The target is a bacterial SAM-dependent MTase RsmB/NOP-type domain-containing protein.

Target sequence: MDAVWLDAPCTGTGTMSRHPDARWRVSPRRLEVARRQQATLLDAVTAVVRAGGWLVYSTCSLEPEENEAQVEAFLSRHPALVRDRDDLTVWPPDTGSDGGFIAVLRMR

Starting nanobody, numbered sequentially: QVQLQESGGGLVQAGGSLRLSCAVSGIIFSELNMYWYRQAPGKQRELVAIINPLLTKLYADSAKGRFTISRDNTKNTVYLQMDNLKPEDTAVYYCNARRDDDSYWGQGTQVTVSS

Here is the predicted structure of the unmutated complex.
């Protein structure tokens, strides 16, 4: 595949602007479940990315464990993948949009 | 019924510019990954550029620096701005829309770059 788009299941901490309810808190257990699901999905989709193709990993989370730390761990397991560009973190803004994270990776 | 319609192709001199459009109907455009491909006579169809719903843009090496993909979700349209055109850019250009496992193609628009 030329590009694989993985919008990963996440804890959703970047969506608090649309969900202002205080119960939208992340427990350590929910975070660990999300982390493991994300790692499993990343490993599984790697096989369908062609040489020279892209893997784009995105979440609606602000948690480092789901975002930059997840990508660093993934790249250490898959040395044929490299960053195509710097990761993008979108903080929950003054108005309008949710926060999130995007990593763009390229298969050598 | 999903329809993709390319437009904006034509004949242009080397060094010139063209802007291709692909209007999409019959599907929620804001959820689509949008692709431009091209196919020159006797050659395999090749990727040119991709844009996703979050405005992440990916370019084939042959297009990087010269072509710009963009989208307007209010007009359900994806664009390819092609600058500094070369004779080797001569091809039929196709837009392609993807959501999950579904894939939809336009009919193509001819771009011819004269030397």
């Amino acid at each position: 595949m030329d590009a694989v788009w993985l919008d990963a299941p996440c804890t959703g901490t970047g969506t608090m602007s649309r969900h202002p309810d205080a119960r939208w808190r992340v427990s350590p257990r929910r975070l660990e479940v999300a982390r493991r699901q994300q790692a499993t999905l990343l490993d599984a989709v790697t096989a369908v990315v062609r040489a020279g193709g892209w893997l784009v990993y995105s979440t609606c989370s602000l948690e480092p464990e789901e975002n930059e730390a997840q990508v660093e761990a993934f790249l250490s397991r898959h040395p044929a993948l490299v960053r195509d560009r710097d990761d993008l973190t979108v903080w929950p803004p003054d108005t309008g949009s949710d926060g999130g994270f995007i990593a763009v990776l390229r298969m050598r | 019924q999903v329809q993709l319609q390319e437009s904006g192709g034509g004949l242009v001199q080397a060094g010139g510019s063209l802007r291709l459009s692909c209007a999409v109907s019959g599907i929620i455009f804001s959820e689509l990954n949008m692709y431009w491909y091209r196919q020159a006579p006797g050659k395999q169809r090749e990727l040119v550029a991709i844009i996703n719903p979050l405005l992440t843009k990916l370019y084939a090496d042959s297009a990087k620096g010269r072509f710009t993909i963009s989208r307007d979700n209010t007009k359900n349209t994806v664009y390819l701005q092609m600058d500094n055109l070369k004779p080797e850019d001569t091809a039929v250009y196709y837009c392609n829309a993807r959501r999950d496992d579904d894939s939809y193609w336009g009919q193509g628009t001819q771009v011819t770059v004269s030397s």

All structures and binding effects here are computed rather than measured.

## Round 1: positions 35 and 58

Q: In the model, do Y to K at position 35 and L to K at position 58 tighten or loosen the complex?

A: They loosen it greatly. The binder's Y35 (CDR1) grazes target A3 and W5, and its L58 (CDR2) packs against target W5 and W54. The variant cannot be placed reliably, perhaps because charges suit this nonpolar patch poorly. The starting design remains the template for further substitutions.

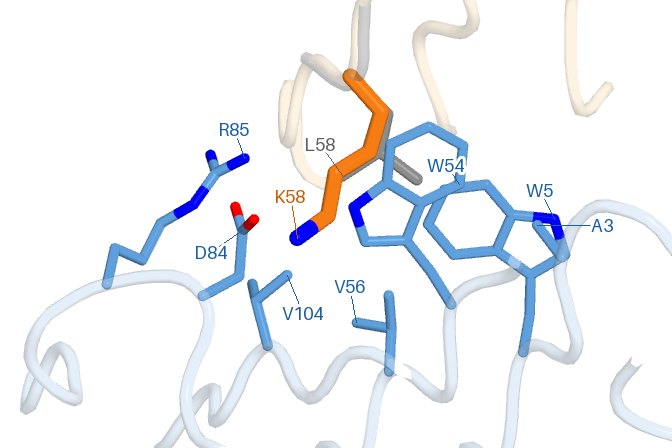
L to K at position 58 on the earlier pose, near target W5 and W54, with the old side chain gray, the new orange and target residues blue. These views use one predicted model apiece and draw its polar contacts as dashes; the text goes by what most predictions agree on, which may be fewer bonds.

## Round 2: position 57

Q: What does K to Q at position 57 do to predicted affinity?

A: It raises it, and this variant becomes the template. Both residues hydrogen-bond to target R85 through the CDR2 backbone, so that contact doesn't explain the gain. Removing a positive charge near an arginine may help.

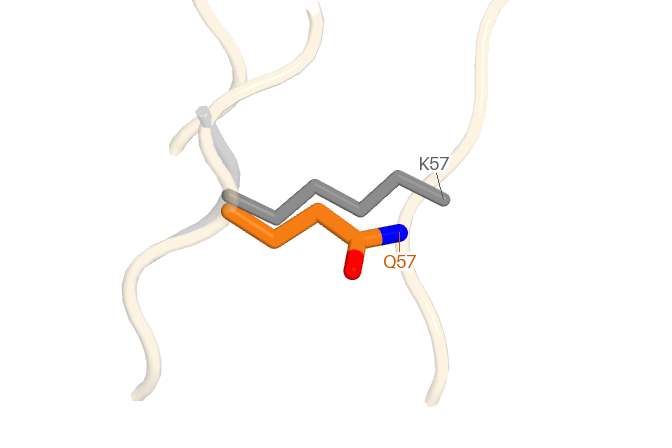
K to Q at position 57, with no target residue close enough to draw.

## Round 3: positions 54 and 56

Q: With L to A at position 54 and T to D at position 56, which is predicted to bind more strongly, variant or template?

A: The template, by far. In CDR2, L54 brushes target I102, while T56 brushes target R85, I102 and V104. No dependable pose emerges. Both substitutions remove nonpolar surface, so either could be responsible.

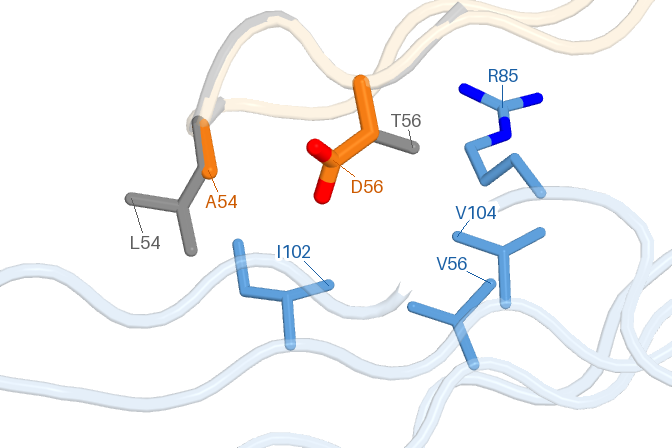
Both substitutions on the earlier pose, near target R85, I102 and V104.

## Round 4: position 35

Q: How would Y to M at position 35 change the modelled interaction?

A: It would weaken it sharply. In the current template, Y35 hydrogen-bonds to target W5. Methionine has neither the hydroxyl nor the ring, which may be why the binding arrangement becomes uncertain.

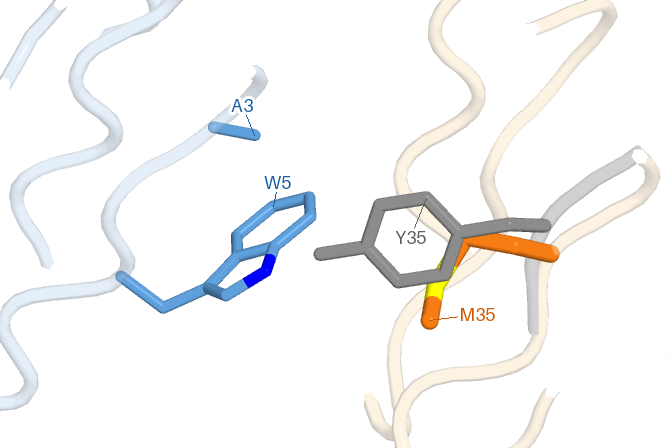
Y to M at position 35, beside target A3 and W5.

## Round 5: position 58

Q: Does L to A at position 58 retain, exceed or fall short of the template's predicted binding?

A: It falls far short. Leucine rests against target W5 and W54, whereas the alanine variant finds no clear pose. A lone methyl group probably cannot cover the tryptophans.

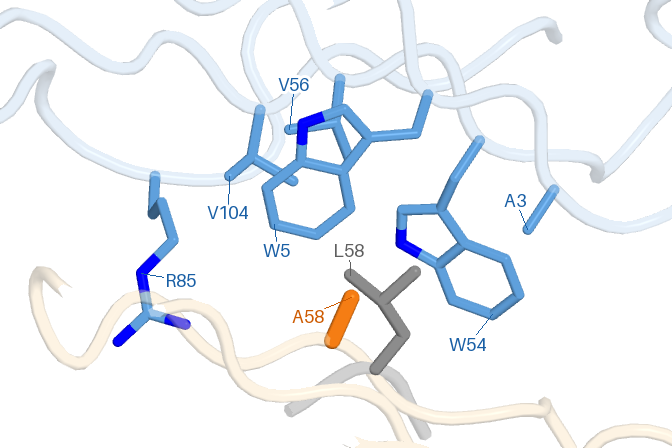
L to A at position 58, beside target W5 and W54.

## Round 6: positions 56 and 59

Q: Do T to I at position 56 and Y to W at position 59 make this a weaker binder?

A: Yes, it is predicted to be weaker. I56 packs against target I102, which threonine only skims. W59 keeps tyrosine's light touch on target W54 and R106 and also grazes R85. However, the binder's I50 loses its packing against target W54. The added bulk may shift CDR2, though neither substitution can be singled out.

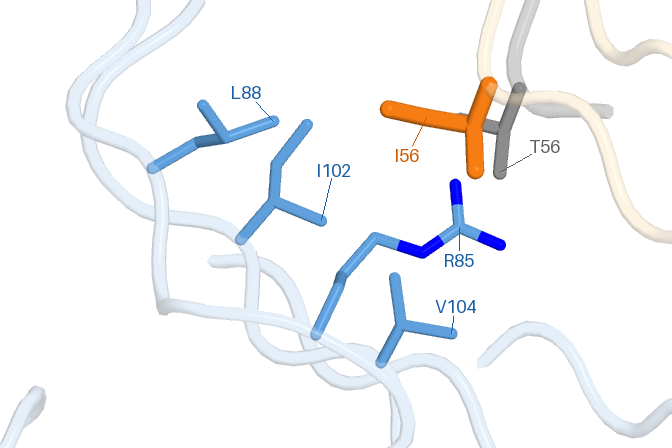
T to I at position 56, near target R85, I102 and V104.

## Round 7: positions 50 and 59

Q: Do I to E at position 50 and Y to F at position 59 tighten or loosen the computed complex?

A: They loosen it considerably. In CDR2, I50 lies against target W5 and W54, while Y59 only just reaches target W54 and R106. The model cannot settle on a pose. Burying glutamate against tryptophans is a plausible cause, but the lost tyrosine hydroxyl could also matter.

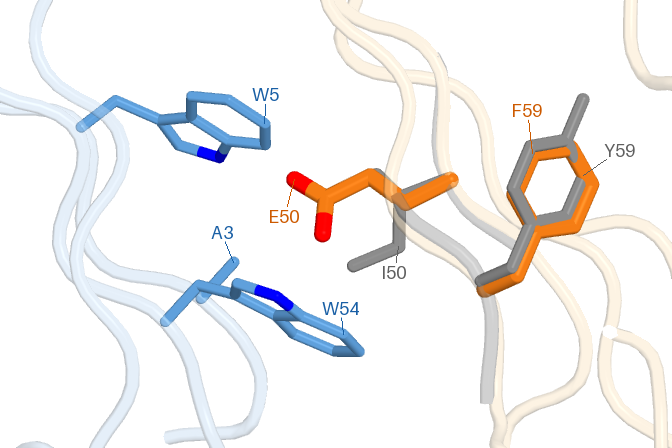
Both substitutions on the earlier pose, near target A3, W5 and W54.

## Round 8: position 50

Q: What happens to expected affinity with I to F at position 50?

A: It drops steeply. Isoleucine's packing against target W5 and W54 gives way to an uncertain pose. Phenylalanine is also hydrophobic, so its larger, rigid ring is the likelier problem.

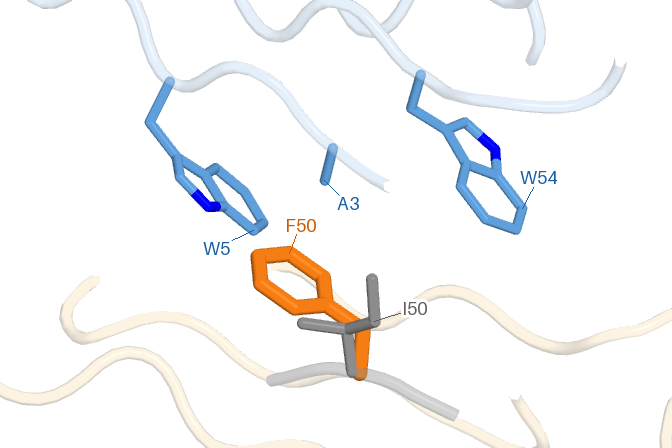
I to F at position 50 on the earlier pose, beside target W5 and W54.

## Round 9: positions 52 and 54

Q: How does a variant with N to M at position 52 and L to M at position 54 rank against the template?

A: The template is predicted to bind much more strongly. Its CDR2 sets N52 against target W5 and L54 lightly against target I102. The variant has no trustworthy placement. Long, flexible methionines may fit poorly, but their effects cannot be separated.

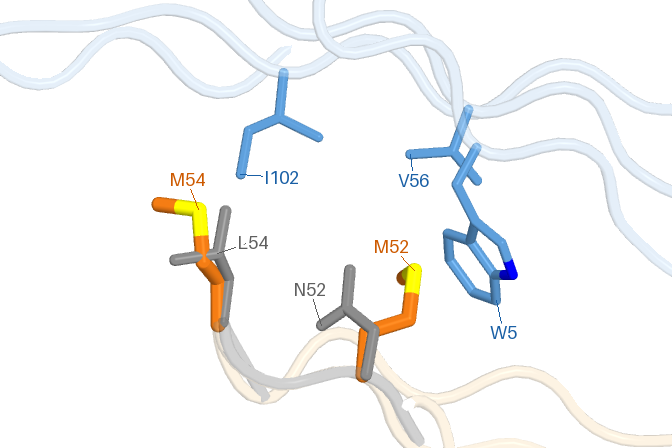
Both methionine substitutions on the earlier pose, near target W5 and I102.

## Round 10: position 56

Q: How would T to S at position 56 alter the predicted interaction?

A: It would weaken it greatly. Threonine only skims target R85, I102 and V104, yet serine leaves the pose unresolved. Serine keeps the hydroxyl and lacks the methyl, suggesting that this small nonpolar group matters.

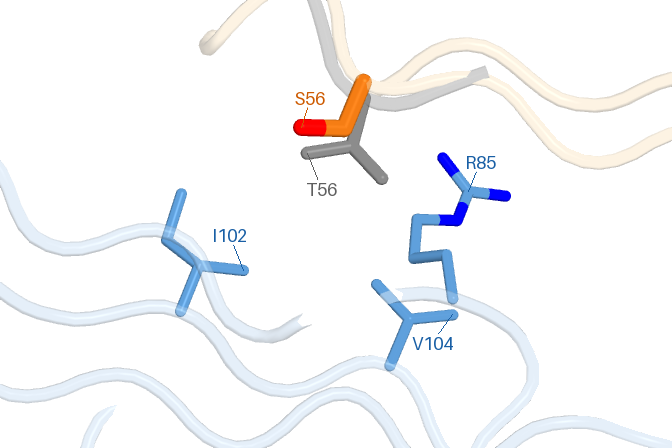
T to S at position 56 on the earlier pose, near target R85, I102 and V104.

## Round 11: position 58

Q: Does L to V at position 58 match, beat or trail the template in modelled binding?

A: It trails badly, with no reliable pose. Valine is nonpolar but shorter, and probably cannot reach across target W5 and W54 as leucine does.

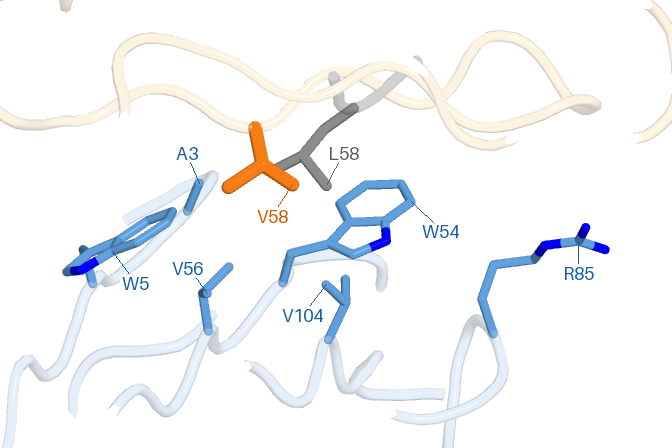
L to V at position 58, beside target W5 and W54.

## Round 12: position 56

Q: Does T to D at position 56 alone make the binder weaker?

A: Yes, far weaker in the prediction, and its placement is uncertain. Target R85 might seem a partner for aspartate, but threonine also touches target I102 and V104, where a charge is probably costly. This substitution alone could account for round 3, leaving alanine's effect at position 54 unknown.

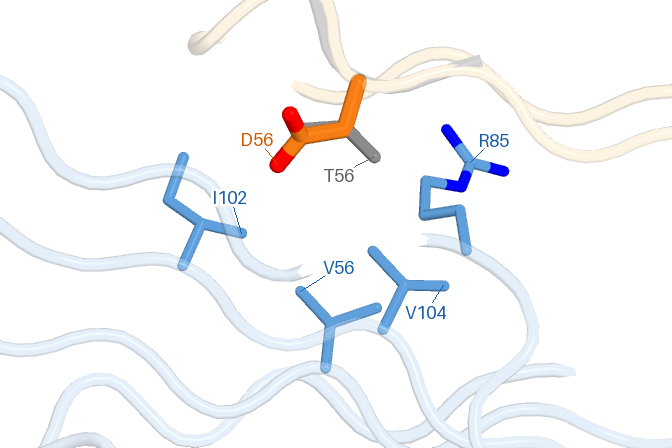
T to D at position 56 on the earlier pose, near target R85, I102 and V104.

## Round 13: positions 35 and 52

Q: In the model, do Y to D at position 35 and N to T at position 52 tighten or loosen the complex?

A: They loosen it severely. Both original residues meet target W5, Y35 by hydrogen bonding and N52 by packing. No convincing pose remains. Losing the tyrosine may be enough, as in round 4, so threonine's effect stays open.

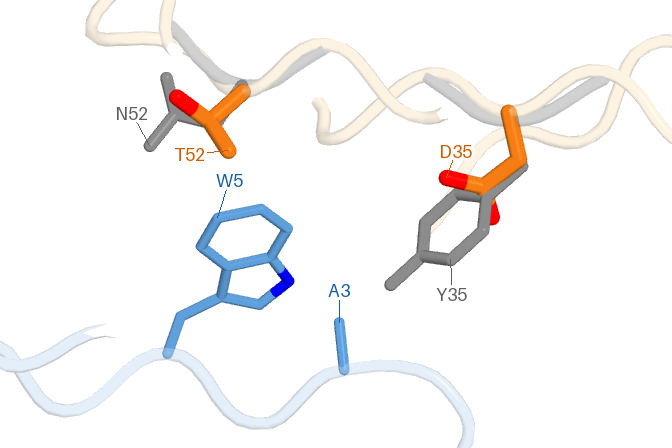
Both substitutions on the earlier pose, near target A3 and W5.

## Round 14: positions 53 and 98

Q: What do P to V at position 53 and R to Q at position 98 do to predicted affinity?

A: They raise it, and both enter the template. Neither proline nor valine at position 53 (CDR2) touches the target steadily. R98 (CDR3) grazes target D2, while Q98 has no lasting contact. The contacts don't explain the gain, and neither substitution can be credited alone.

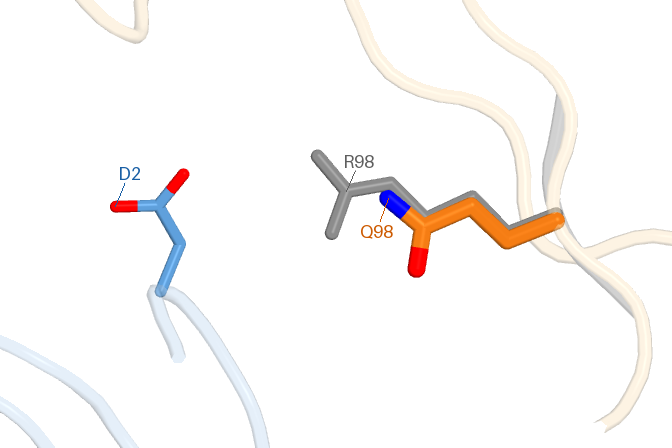
R to Q at position 98, near target D2.

## Round 15: positions 35 and 58

Q: Given Y to I at position 35 and L to I at position 58, does variant or template bind more strongly in the model?

A: The template, by a wide margin. Its Y35 hydrogen-bonds to target W5 and its L58 packs against target W5 and W54, whereas the variant's pose is undetermined. Isoleucine cannot supply that hydrogen bond and branches differently from leucine, so either change could contribute.

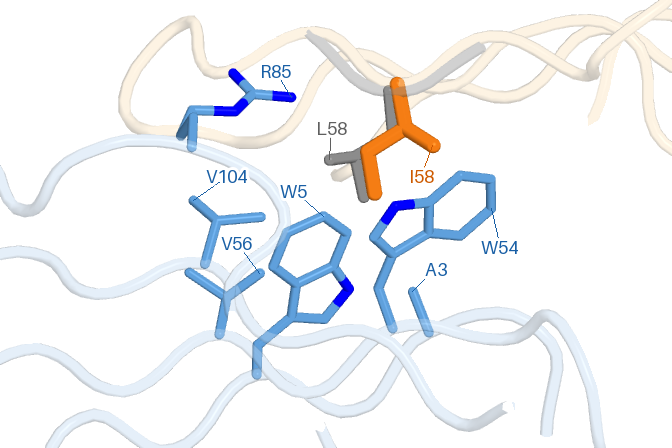
L to I at position 58 on the earlier pose, beside target W5 and W54.

## Round 16: position 33

Q: How would N to F at position 33 change the computed interaction?

A: It would weaken it markedly. N33 in CDR1 sits against target W5, and the phenylalanine variant cannot be positioned with certainty. Aromatic rings can stack on tryptophan, but this spot may favor a small polar residue.

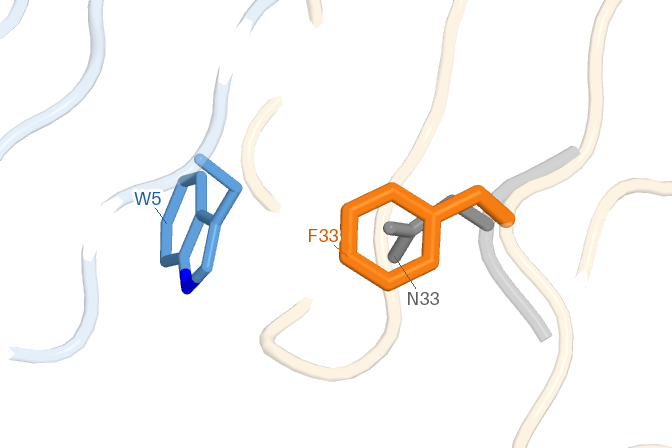
N to F at position 33, beside target W5.

## Round 17: position 56

Q: Does T to V at position 56 retain, exceed or fall short of the template's predicted binding?

A: It exceeds it and is carried forward. Threonine's glancing contacts become packing against target I102. Valine keeps the shape but swaps the hydroxyl for a methyl, which likely suits this nonpolar neighbor. Isoleucine also packs there in round 6, where its extra size or the accompanying tryptophan may offset any benefit.

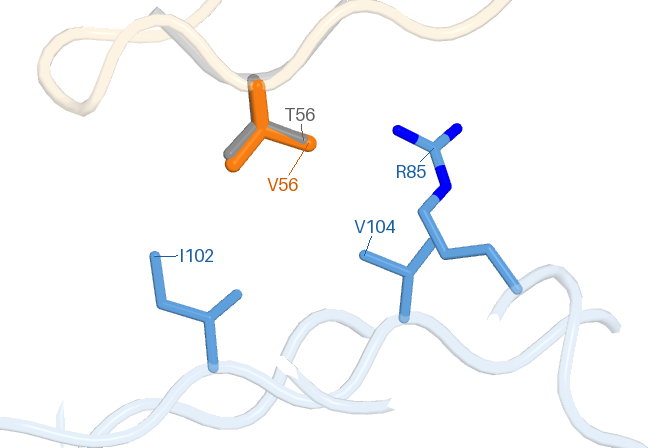
T to V at position 56, near target R85, I102 and V104.

## Round 18: position 58

Q: Is the binder expected to be weaker with L to M at position 58?

A: Yes, though the loss is smaller than with alanine or valine. Methionine still packs against target W5 and W54. It apparently has the reach, but its flexible, unbranched chain may fit less snugly than leucine.

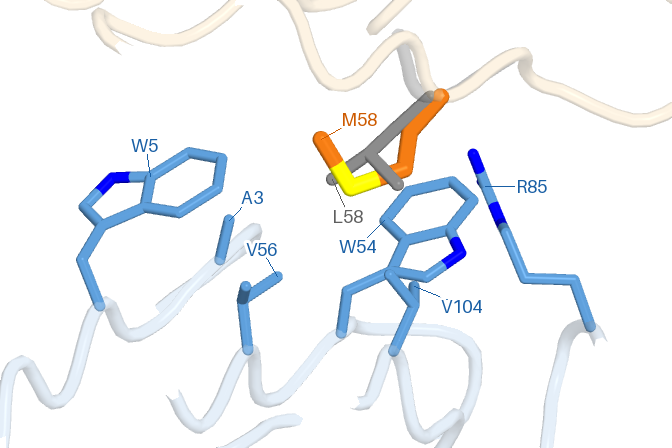
L to M at position 58, beside target W5 and W54.

## Round 19: position 33

Q: Does N to Y at position 33 tighten or loosen the modelled complex?

A: It loosens it greatly. Tyrosine packs against target W5 just as asparagine does, so the contacts don't explain the loss. Together with phenylalanine's result, it suggests that a large ring fits poorly here.

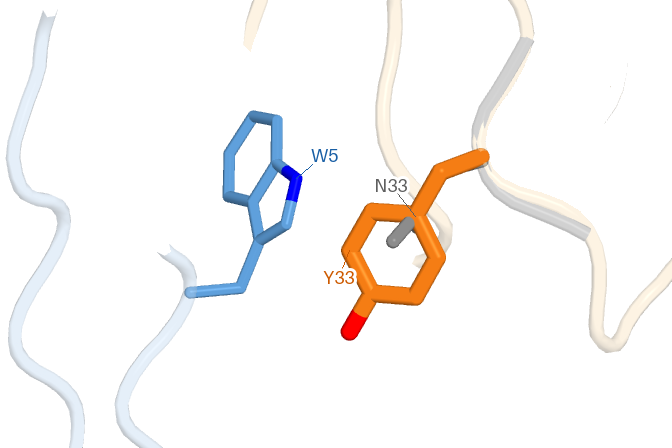
N to Y at position 33, beside target W5.

## What the predictions favor

The best design overall comes from round 17. It carries P to V at position 53, T to V at position 56, K to Q at position 57 and R to Q at position 98. Its predicted binding is far better than the starting design's, and its interface is modelled with confidence.

Final sequence: QVQLQESGGGLVQAGGSLRLSCAVSGIIFSELNMYWYRQAPGKQRELVAIINVLLVQLYADSAKGRFTISRDNTKNTVYLQMDNLKPEDTAVYYCNAQRDDDSYWGQGTQVTVSS

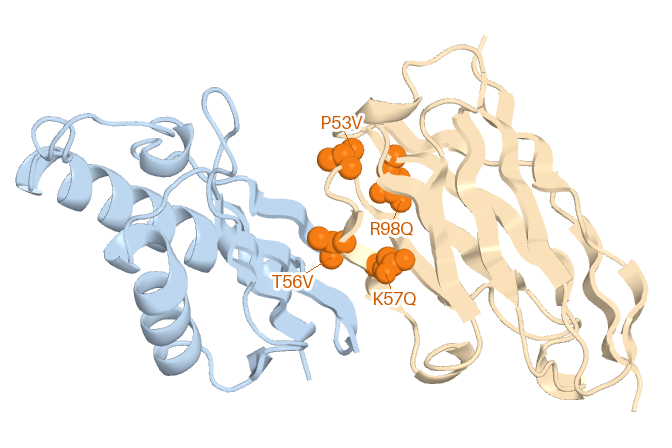
The final complex, with the target pale blue, the binder pale orange and side chains that differ from the start as orange spheres.

The interface centers on the target's strand residues W5 and W54. The predictions favor binder I50 and L58 against both rings, with shape apparently as important as hydrophobicity. Around target W5, they favor Y35 for its hydrogen bond and the compact N33. N52 also packs there, but is never varied alone.

Target I102 is met by binder L54 and V56, and position 56 does best with a small, branched, nonpolar side chain. Position 57 bonds to target R85 through its backbone and favors glutamine over lysine. The framework contributes too, although these positions are untested: Y37 hydrogen-bonds to target D2, L47 packs against target D2 and W54, and D61 forms a salt bridge with target R106.

The predictions argue against large rings at binder positions 33 and 50, shorter side chains at 58, serine or aspartate at 56, and replacing Y35. Charges facing the target's tryptophans also look unfavorable, though they appear only in paired substitutions.